Tyrosine is the signature residue of this binding site, recurring along its helices among acidic side chains and glutamines. Its ring offers a flat surface to pack against, and its hydroxyl can give or accept a hydrogen bond. The site belongs to a putative host cell surface-exposed lipoprotein with an Ltp-like helix-turn-helix region, and the binder is a nanobody of 122 residues.

Target sequence: MQPGSTVSQRNAVRSAEQYLDYSAFSRQGLIEQLEYEGFSTADATFAVDTITVDWNAQAAKAAKAYLDYSAFSRSGLIEQLEYEGYTPAQAAYGAAAAGL

Starting nanobody: QVQLVESGGGLVQAGGSLRLSCAASGFTFSDYTMAWFRRAPGKEREFVAAIDRNGGTLFYTDSVKGRFTISRDHAKNTVSLQMNSLRPEDTAVYYCAALRNSMLNELLVRYWGQGTRVTVSA

This is the structural model for those sequences.
Amino acid sequence: MQPGSTVSQRNAVRSAEQYLDYSAFSRQGLIEQLEYEGFSTADATFAVDTITVDWNAQAAKAAKAYLDYSAFSRSGLIEQLEYEGYTPAQAAYGAAAAGL
Amino acid sequence: QVQLVESGGGLVQAGGSLRLSCAASGFTFSDYTMAWFRRAPGKEREFVAAIDRNGGTLFYTDSVKGRFTISRDHAKNTVSLQMNSLRPEDTAVYYCAALRNSMLNELLVRYWGQGTRVTVSA
């Protein structure tokens, strides 16, 4: 628990952790998910940047999940990951981790 | 107000075909991954098919691959599910869904339709 955090900030952290238990997210995608739940942009950004997340690992998890449902070229998979909000470096990492 | 309205359900014999349609309004259709989920009697709702925001990537659960085809029409704000070679185990209420994240998890569904019933008789 971060010293000096508000109840809203703490709830946003808990919500972010729960979402990551269910699905892979990019940093921006997770912020947007928290905003959908009603957290302010400031609280959502605080939460996502406070928790320790390996975004390359998230991109890899997402890439593998995409390949379970559809075939992709390497460039197609990278493009899909970038649409989800992964950075180009994270998307390239994810595609490589999934074997492309 | 957001609405997803499904149509095209009904009774069909095994081996037959149905086309489901979902009309979307009240949100920016092109910003969403669109999907179909289904709930068979006594079972949990499960993912069936999805189409990403640009229409370039199609996702299917294994049991429907090769039999079902999802498509979307941005001019009409509709998503469709063509269901061929139907089997009794495809009997379910089919729900249209809109998602911001393409991970296809029902917990991430932003908007749900009311559902349309599909019954496949032996």

All structures here are computed, so read every effect on binding as a prediction and not a measurement. Residues are numbered sequentially along each chain, without an antibody numbering scheme. Each design is made from, and compared with, the best design so far. At first that is the starting nanobody, which has no reliable placement on the target.

## Design 1: F59Y

Is the F59Y variant likely to gain or lose affinity for the target? It is predicted to lose affinity. The mutation adds a hydroxyl to an aromatic ring in the binder's CDR2 loop, making its tip more polar. Neither version docks convincingly, so no contact can explain the loss. F59 stays.

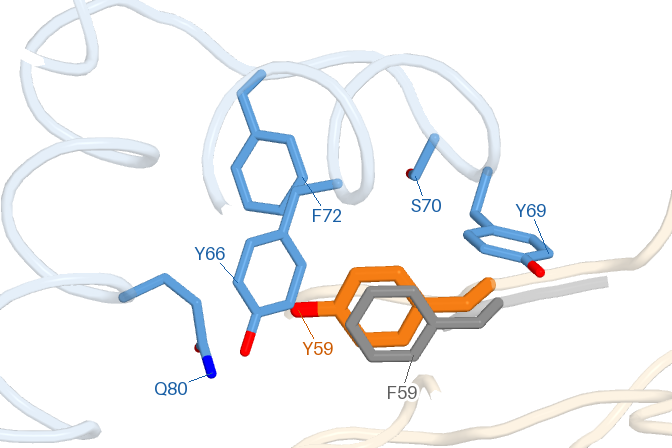
F59Y is shown with the old side chain in gray, the new one in orange, and target residues Y66, Y69, S70, F72 and Q80 in blue. In every panel, a dashed line is a polar contact in that particular model; the text goes by what most predictions agree on, which may be fewer bonds.

## Design 2: S102M

Suppose S102M is introduced into the binder. What happens to its binding? Probably very little, according to the prediction. A small polar residue in CDR3 becomes a long, flexible, hydrophobic one, but the nanobody's position on the target remains uncertain. The serine is kept.

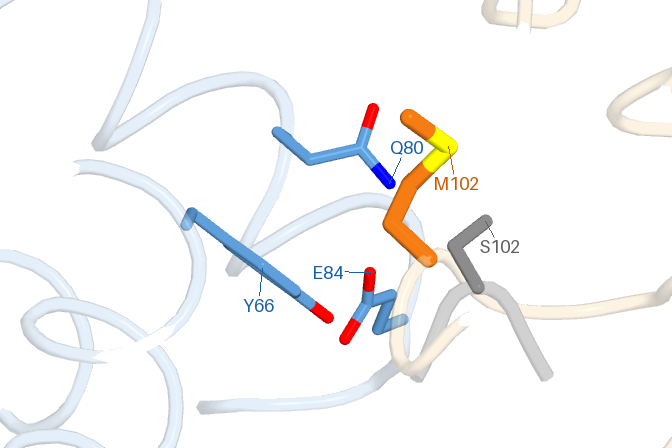
S102M is shown with target residues Y66, Q80 and E84.

## Design 3: F59W

If the best design so far acquires F59W, which way does binding move? Downward, in the model. Tryptophan enlarges the CDR2 ring and adds a polar NH. Since tyrosine also loses ground here, the position may prefer a smaller, wholly nonpolar ring, though there are no trustworthy contacts to confirm it. F59 stays again.

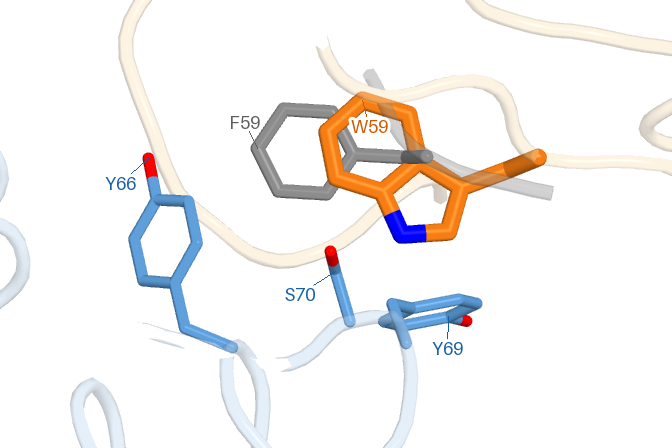
F59W appears beside target residues Y66, Y69 and S70.

## Design 4: L108W

What does L108W do to binding? It is predicted to weaken it. A branched leucine in CDR3 gives way to a much larger, rigid double ring. The added bulk may be hard to accommodate, but with the docking unsettled before and after, that is only a guess. The mutation is dropped.

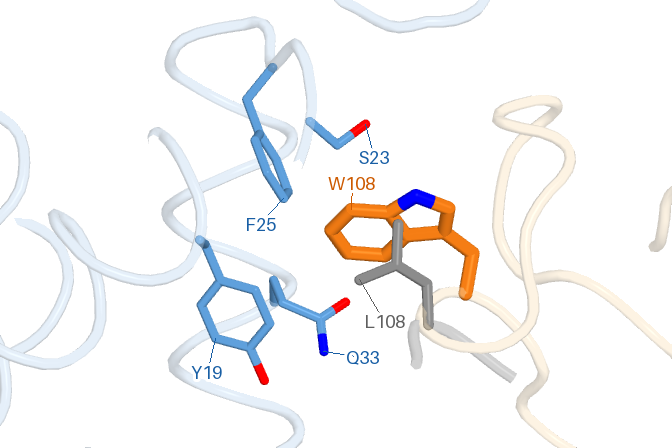
L108W is drawn with target residues Y19, S23, F25 and Q33.

## Design 5: S102Y

Does the S102Y variant hold on to the target more tightly? Seemingly not; its predicted grip loosens. This CDR3 position tolerates flexible methionine, so the trouble may lie in the stiffness or width of a ring. The complex is still too uncertain to show a cause, and the starting nanobody remains the best design so far.

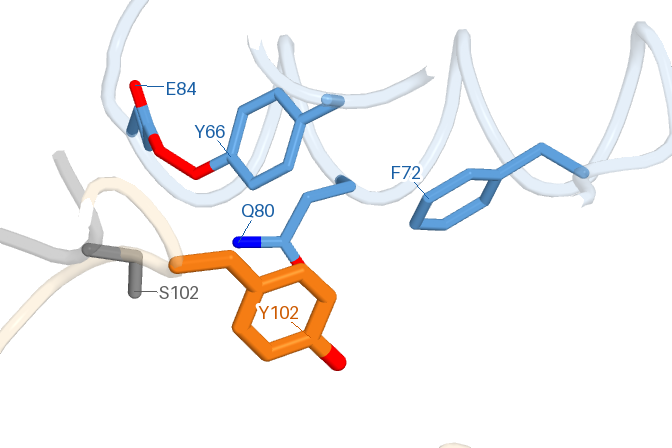
S102Y is shown with target residues Y66, F72, Q80 and E84.

## Design 6: R110W

What does R110W do to the binder's affinity for the target? It raises the predicted affinity. With arginine at this CDR3 position the nanobody has no dependable placement, and with tryptophan it settles into one. W110 packs against target Y36 and hydrogen bonds to target Q33, while its backbone also hydrogen bonds to Y36.

The indole plausibly suits this spot because it supplies both a broad face for the tyrosine and an NH for the glutamine. R110W is carried forward.

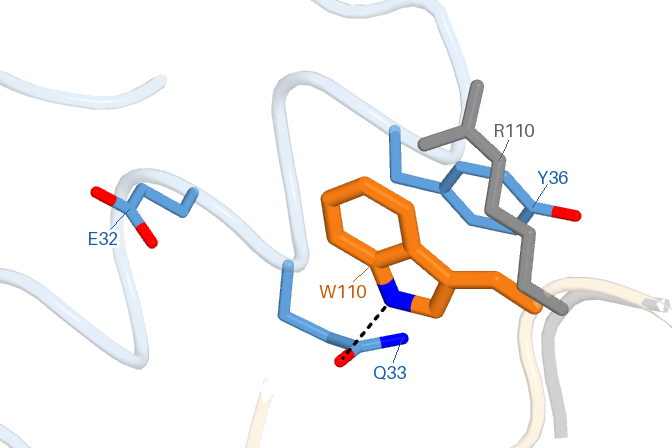
R110W appears with target residues E32, Q33 and Y36.

## Design 7: L108H

Is the L108H variant likely to gain or lose affinity? Likely neither; computed affinity holds. In CDR3, L108 rests against target Y19 and F25. Histidine keeps F25 but trades Y19 for packing and a hydrogen bond with target S23. Elsewhere, binder M103 gains contact with target A24, and binder S102 loses a hydrogen bond to target E84. The gains and losses appear to cancel, and L108 is kept.

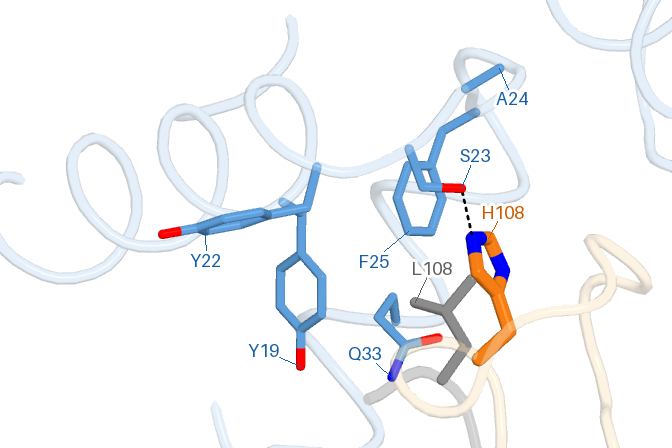
L108H is shown among target residues Y19, Y22, S23, A24, F25 and Q33.

## Design 8: L104K

Suppose the binder takes on L104K. What happens to its binding? It is expected to weaken sharply. L104, in CDR3, lies against the target's Y69, and with lysine in its place the nanobody no longer docks reliably. A likely reason is that this contact calls for a nonpolar partner, since a charged group is costly to pull away from water. The mutation is discarded.

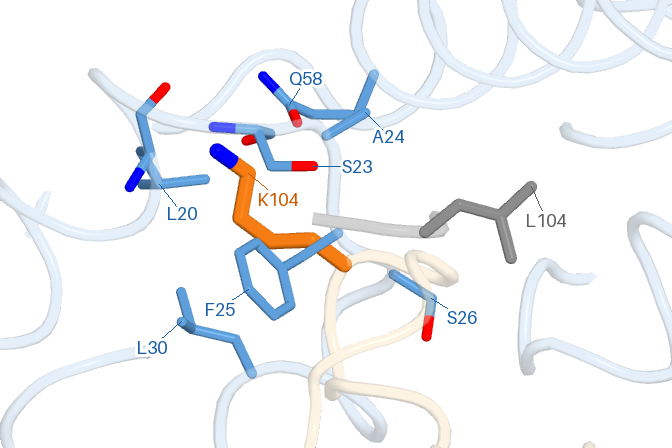
The L104K variant is laid onto the earlier design's pose, with target residues including L20, S23, A24 and F25.

## Design 9: D52T

If the best design so far acquires D52T, which way does binding move? Probably nowhere; the prediction stays flat. D52, in CDR2, only grazes target Q80, and threonine does the same. With so little contact in this design, removing the negative charge seems to matter little. D52 is retained.

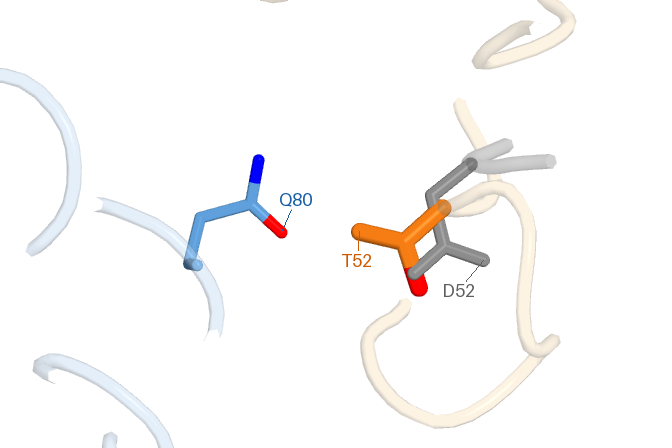
D52T is drawn beside target residue Q80.

## Design 10: L58Y

What does L58Y do to binding? Nothing notable; modeled binding holds steady. This CDR2 residue hydrogen bonds to target S70 through its backbone, whether it is leucine or tyrosine. A main-chain bond can survive a change of side chain, which probably explains the indifference. L58 stays.

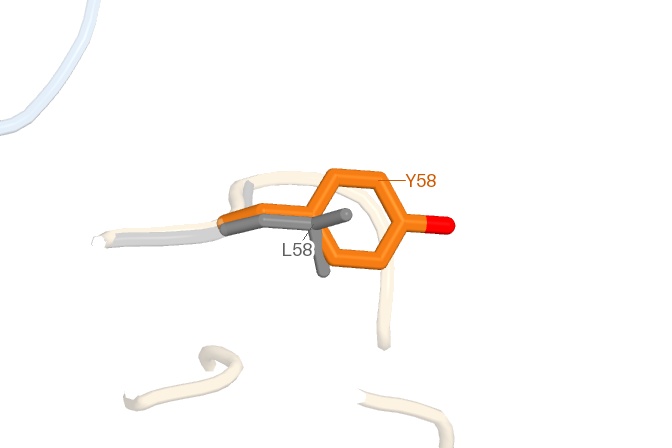
L58Y is shown with no target residue near enough to be drawn.

## Design 11: W110L

Does the W110L variant hold on to the target more tightly? Seemingly not; its predicted grip loosens greatly. W110 engages target Q33 and Y36, whereas the leucine variant has no reliable placement. Leucine has neither an aromatic face nor a side-chain hydrogen bond donor, which suggests that hydrophobicity alone is not enough at this CDR3 position. W110 is kept.

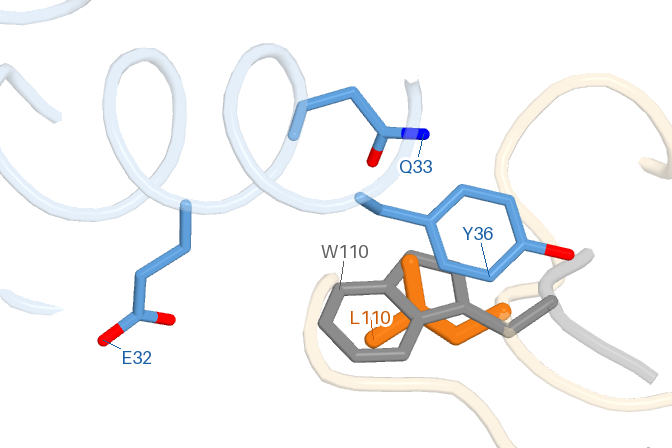
W110L appears with target residues E32, Q33 and Y36.

## Design 12: W110Y

What does W110Y do to the binder's affinity for the target? It lowers the computed affinity. Tryptophan's contacts with target Q33 and Y36 again give way to an uncertain docking, although the loss is smaller than with leucine. Tyrosine has both a ring and a donor, so the size of the indole and the position of its NH probably matter too. The binder keeps W110.

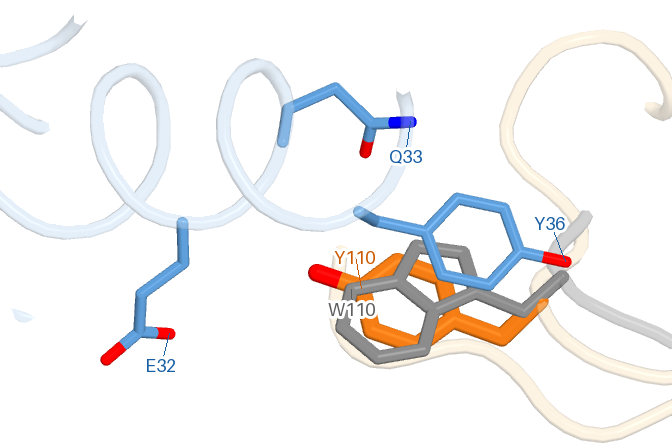
W110Y is drawn with target residues E32, Q33 and Y36.

## Design 13: L107M

Is the L107M variant likely to gain or lose affinity? Likely neither; affinity is predicted to hold. Leucine and methionine at this CDR3 position both lean on target Y22. They are nonpolar and similar in volume, and the tyrosine ring seems to accept either shape. L107 stays.

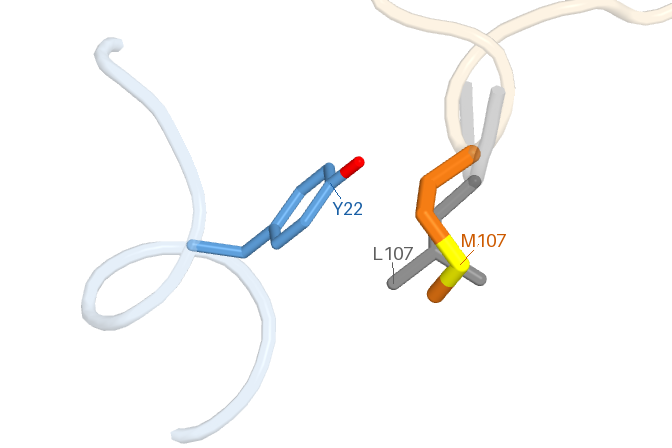
L107M is shown beside target residue Y22.

## Design 14: G55R

Suppose G55R is introduced into the binder. What happens to its binding? It is predicted to improve greatly. G55, in CDR2, makes no lasting contact with the target, whereas arginine packs along target E79 and forms a salt bridge with it. Its neighbors gain hydrogen bonds too, binder N54 to target E79 and binder D52 to target Q80.

There are costs: D52 now sits close to the like charge of target E84, and the backbone of binder S102 loses its hydrogen bond to that glutamate. Pairing a long, positive side chain with E79 and engaging more of the loop apparently outweighs both. G55R is carried forward with R110W.

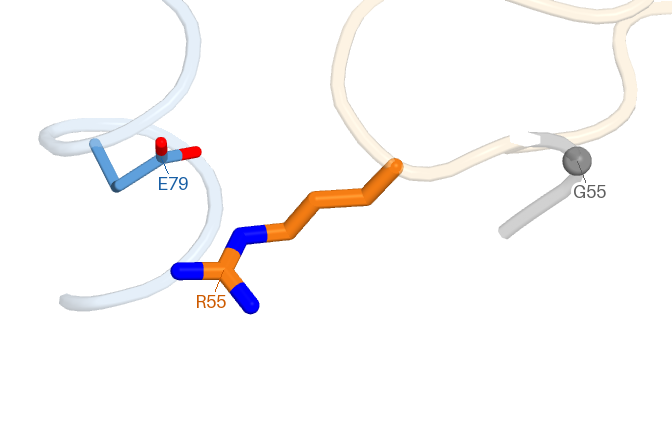
G55R is shown with target residue E79, the old binder laid onto the new pose.

## Design 15: L104F

If the best design so far acquires L104F, which way does binding move? Upward, by the prediction. Phenylalanine packs against target Y69 as leucine does, while two other contacts disappear: binder S102 with target Y66, and binder M103 with target A24.

No new partner accounts for the gain. A reasonable inference is that a flat ring fits Y69 better than a branched chain does, and a preference for nonpolar surface also fits the poor showing of lysine here. L104F joins G55R/R110W.

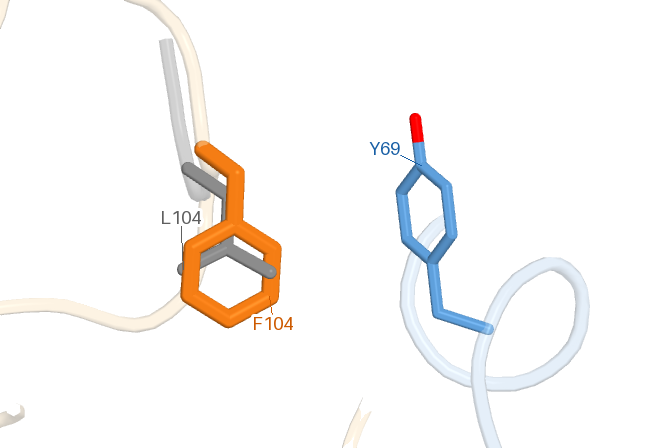
L104F appears beside target residue Y69.

## Design 16: R100K

What does R100K do to binding? It weakens predicted binding. R100, in CDR3, lies along target E32 and forms a salt bridge with it, but lysine only brushes target E32 and E84. Binder R53 also loses its hydrogen bond to target Y83, although binder S102 gains one to E84. Both side chains are positive, so arginine's longer reach and broad guanidinium group probably make the difference. R100 is retained.

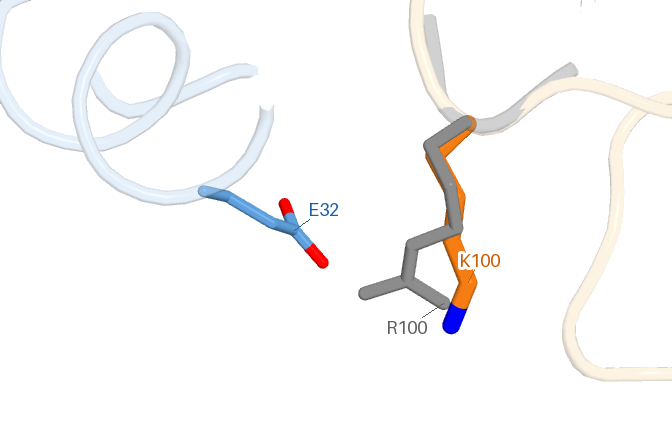
R100K is drawn with target residue E32.

## Design 17: Y111H

Does the Y111H variant hold on to the target more tightly? Seemingly not; its modeled grip loosens. Y111, in CDR3, makes only glancing contact with target Y36, and histidine makes none that persists. The larger changes lie elsewhere: binder R100 loses its salt bridge to target E32, and binder R53 loses its hydrogen bond to target Y83.

Binder D52 is no longer close to the like charge of target E84, but that relief evidently does not compensate. Y111 may help hold the binding loops in position, and it stays.

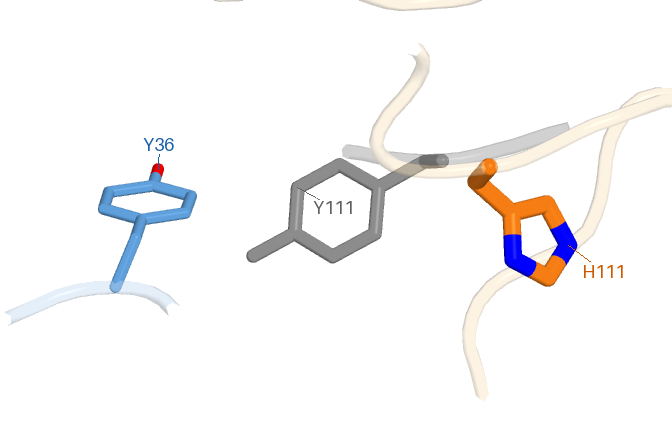
Y111H is shown beside target residue Y36.

## The resulting design

The best design overall is G55R/L104F/R110W. It is predicted to bind far better than the starting nanobody, and its interface is modeled with confidence.

Final sequence: QVQLVESGGGLVQAGGSLRLSCAASGFTFSDYTMAWFRRAPGKEREFVAAIDRNRGTLFYTDSVKGRFTISRDHAKNTVSLQMNSLRPEDTAVYYCAALRNSMFNELLVWYWGQGTRVTVSA

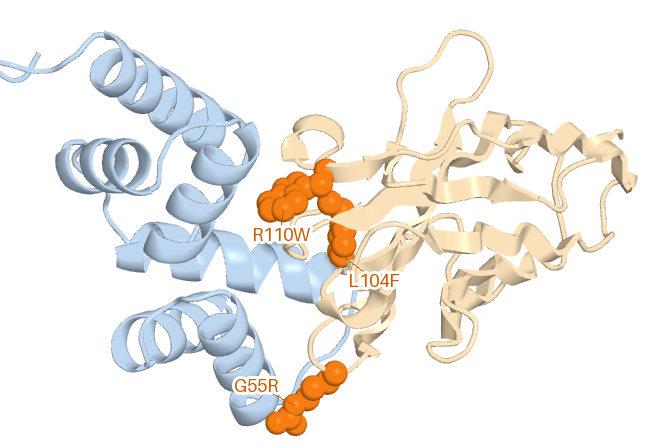
The whole final complex is shown with the target in pale blue, the binder in pale orange and the side chains of G55R/L104F/R110W as orange spheres.

## What this target wants

The predictions favor aromatic or other nonpolar side chains against the target's tyrosines, and arginines at its glutamates E32 and E79. In CDR3, that means tryptophan at 110 for target Y36 and Q33, phenylalanine at 104 for target Y69, and arginine at 100 for target E32, with binder Y111 probably lending indirect support. Binder M103, L107 and L108 extend the nonpolar surface over target Y66, Y22 and the Y19 and F25 pair, respectively.

In CDR2, the predictions favor arginine at 55 for target E79, alongside hydrogen bonds from binder D52, R53 and N54 to the target's E79, Q80 and Y83 patch. Phenylalanine fares best of the rings tried at 59, where in the final model it nestles among target Y66, Y69, S70 and F72. Framework residues F47, Y60 and K65 add contacts around target D68 and Y69, though no mutation tests them. D52T, L58Y, S102M, L107M and L108H look neutral in the designs where they are tried.

The predictions argue against lysine at 104, against leucine, tyrosine or arginine at 110, and against adding rings indiscriminately, as in S102Y and L108W. They also favor caution with seemingly conservative swaps: F59Y, F59W, R100K and Y111H each keep a ring or a charge, yet each lowers predicted affinity.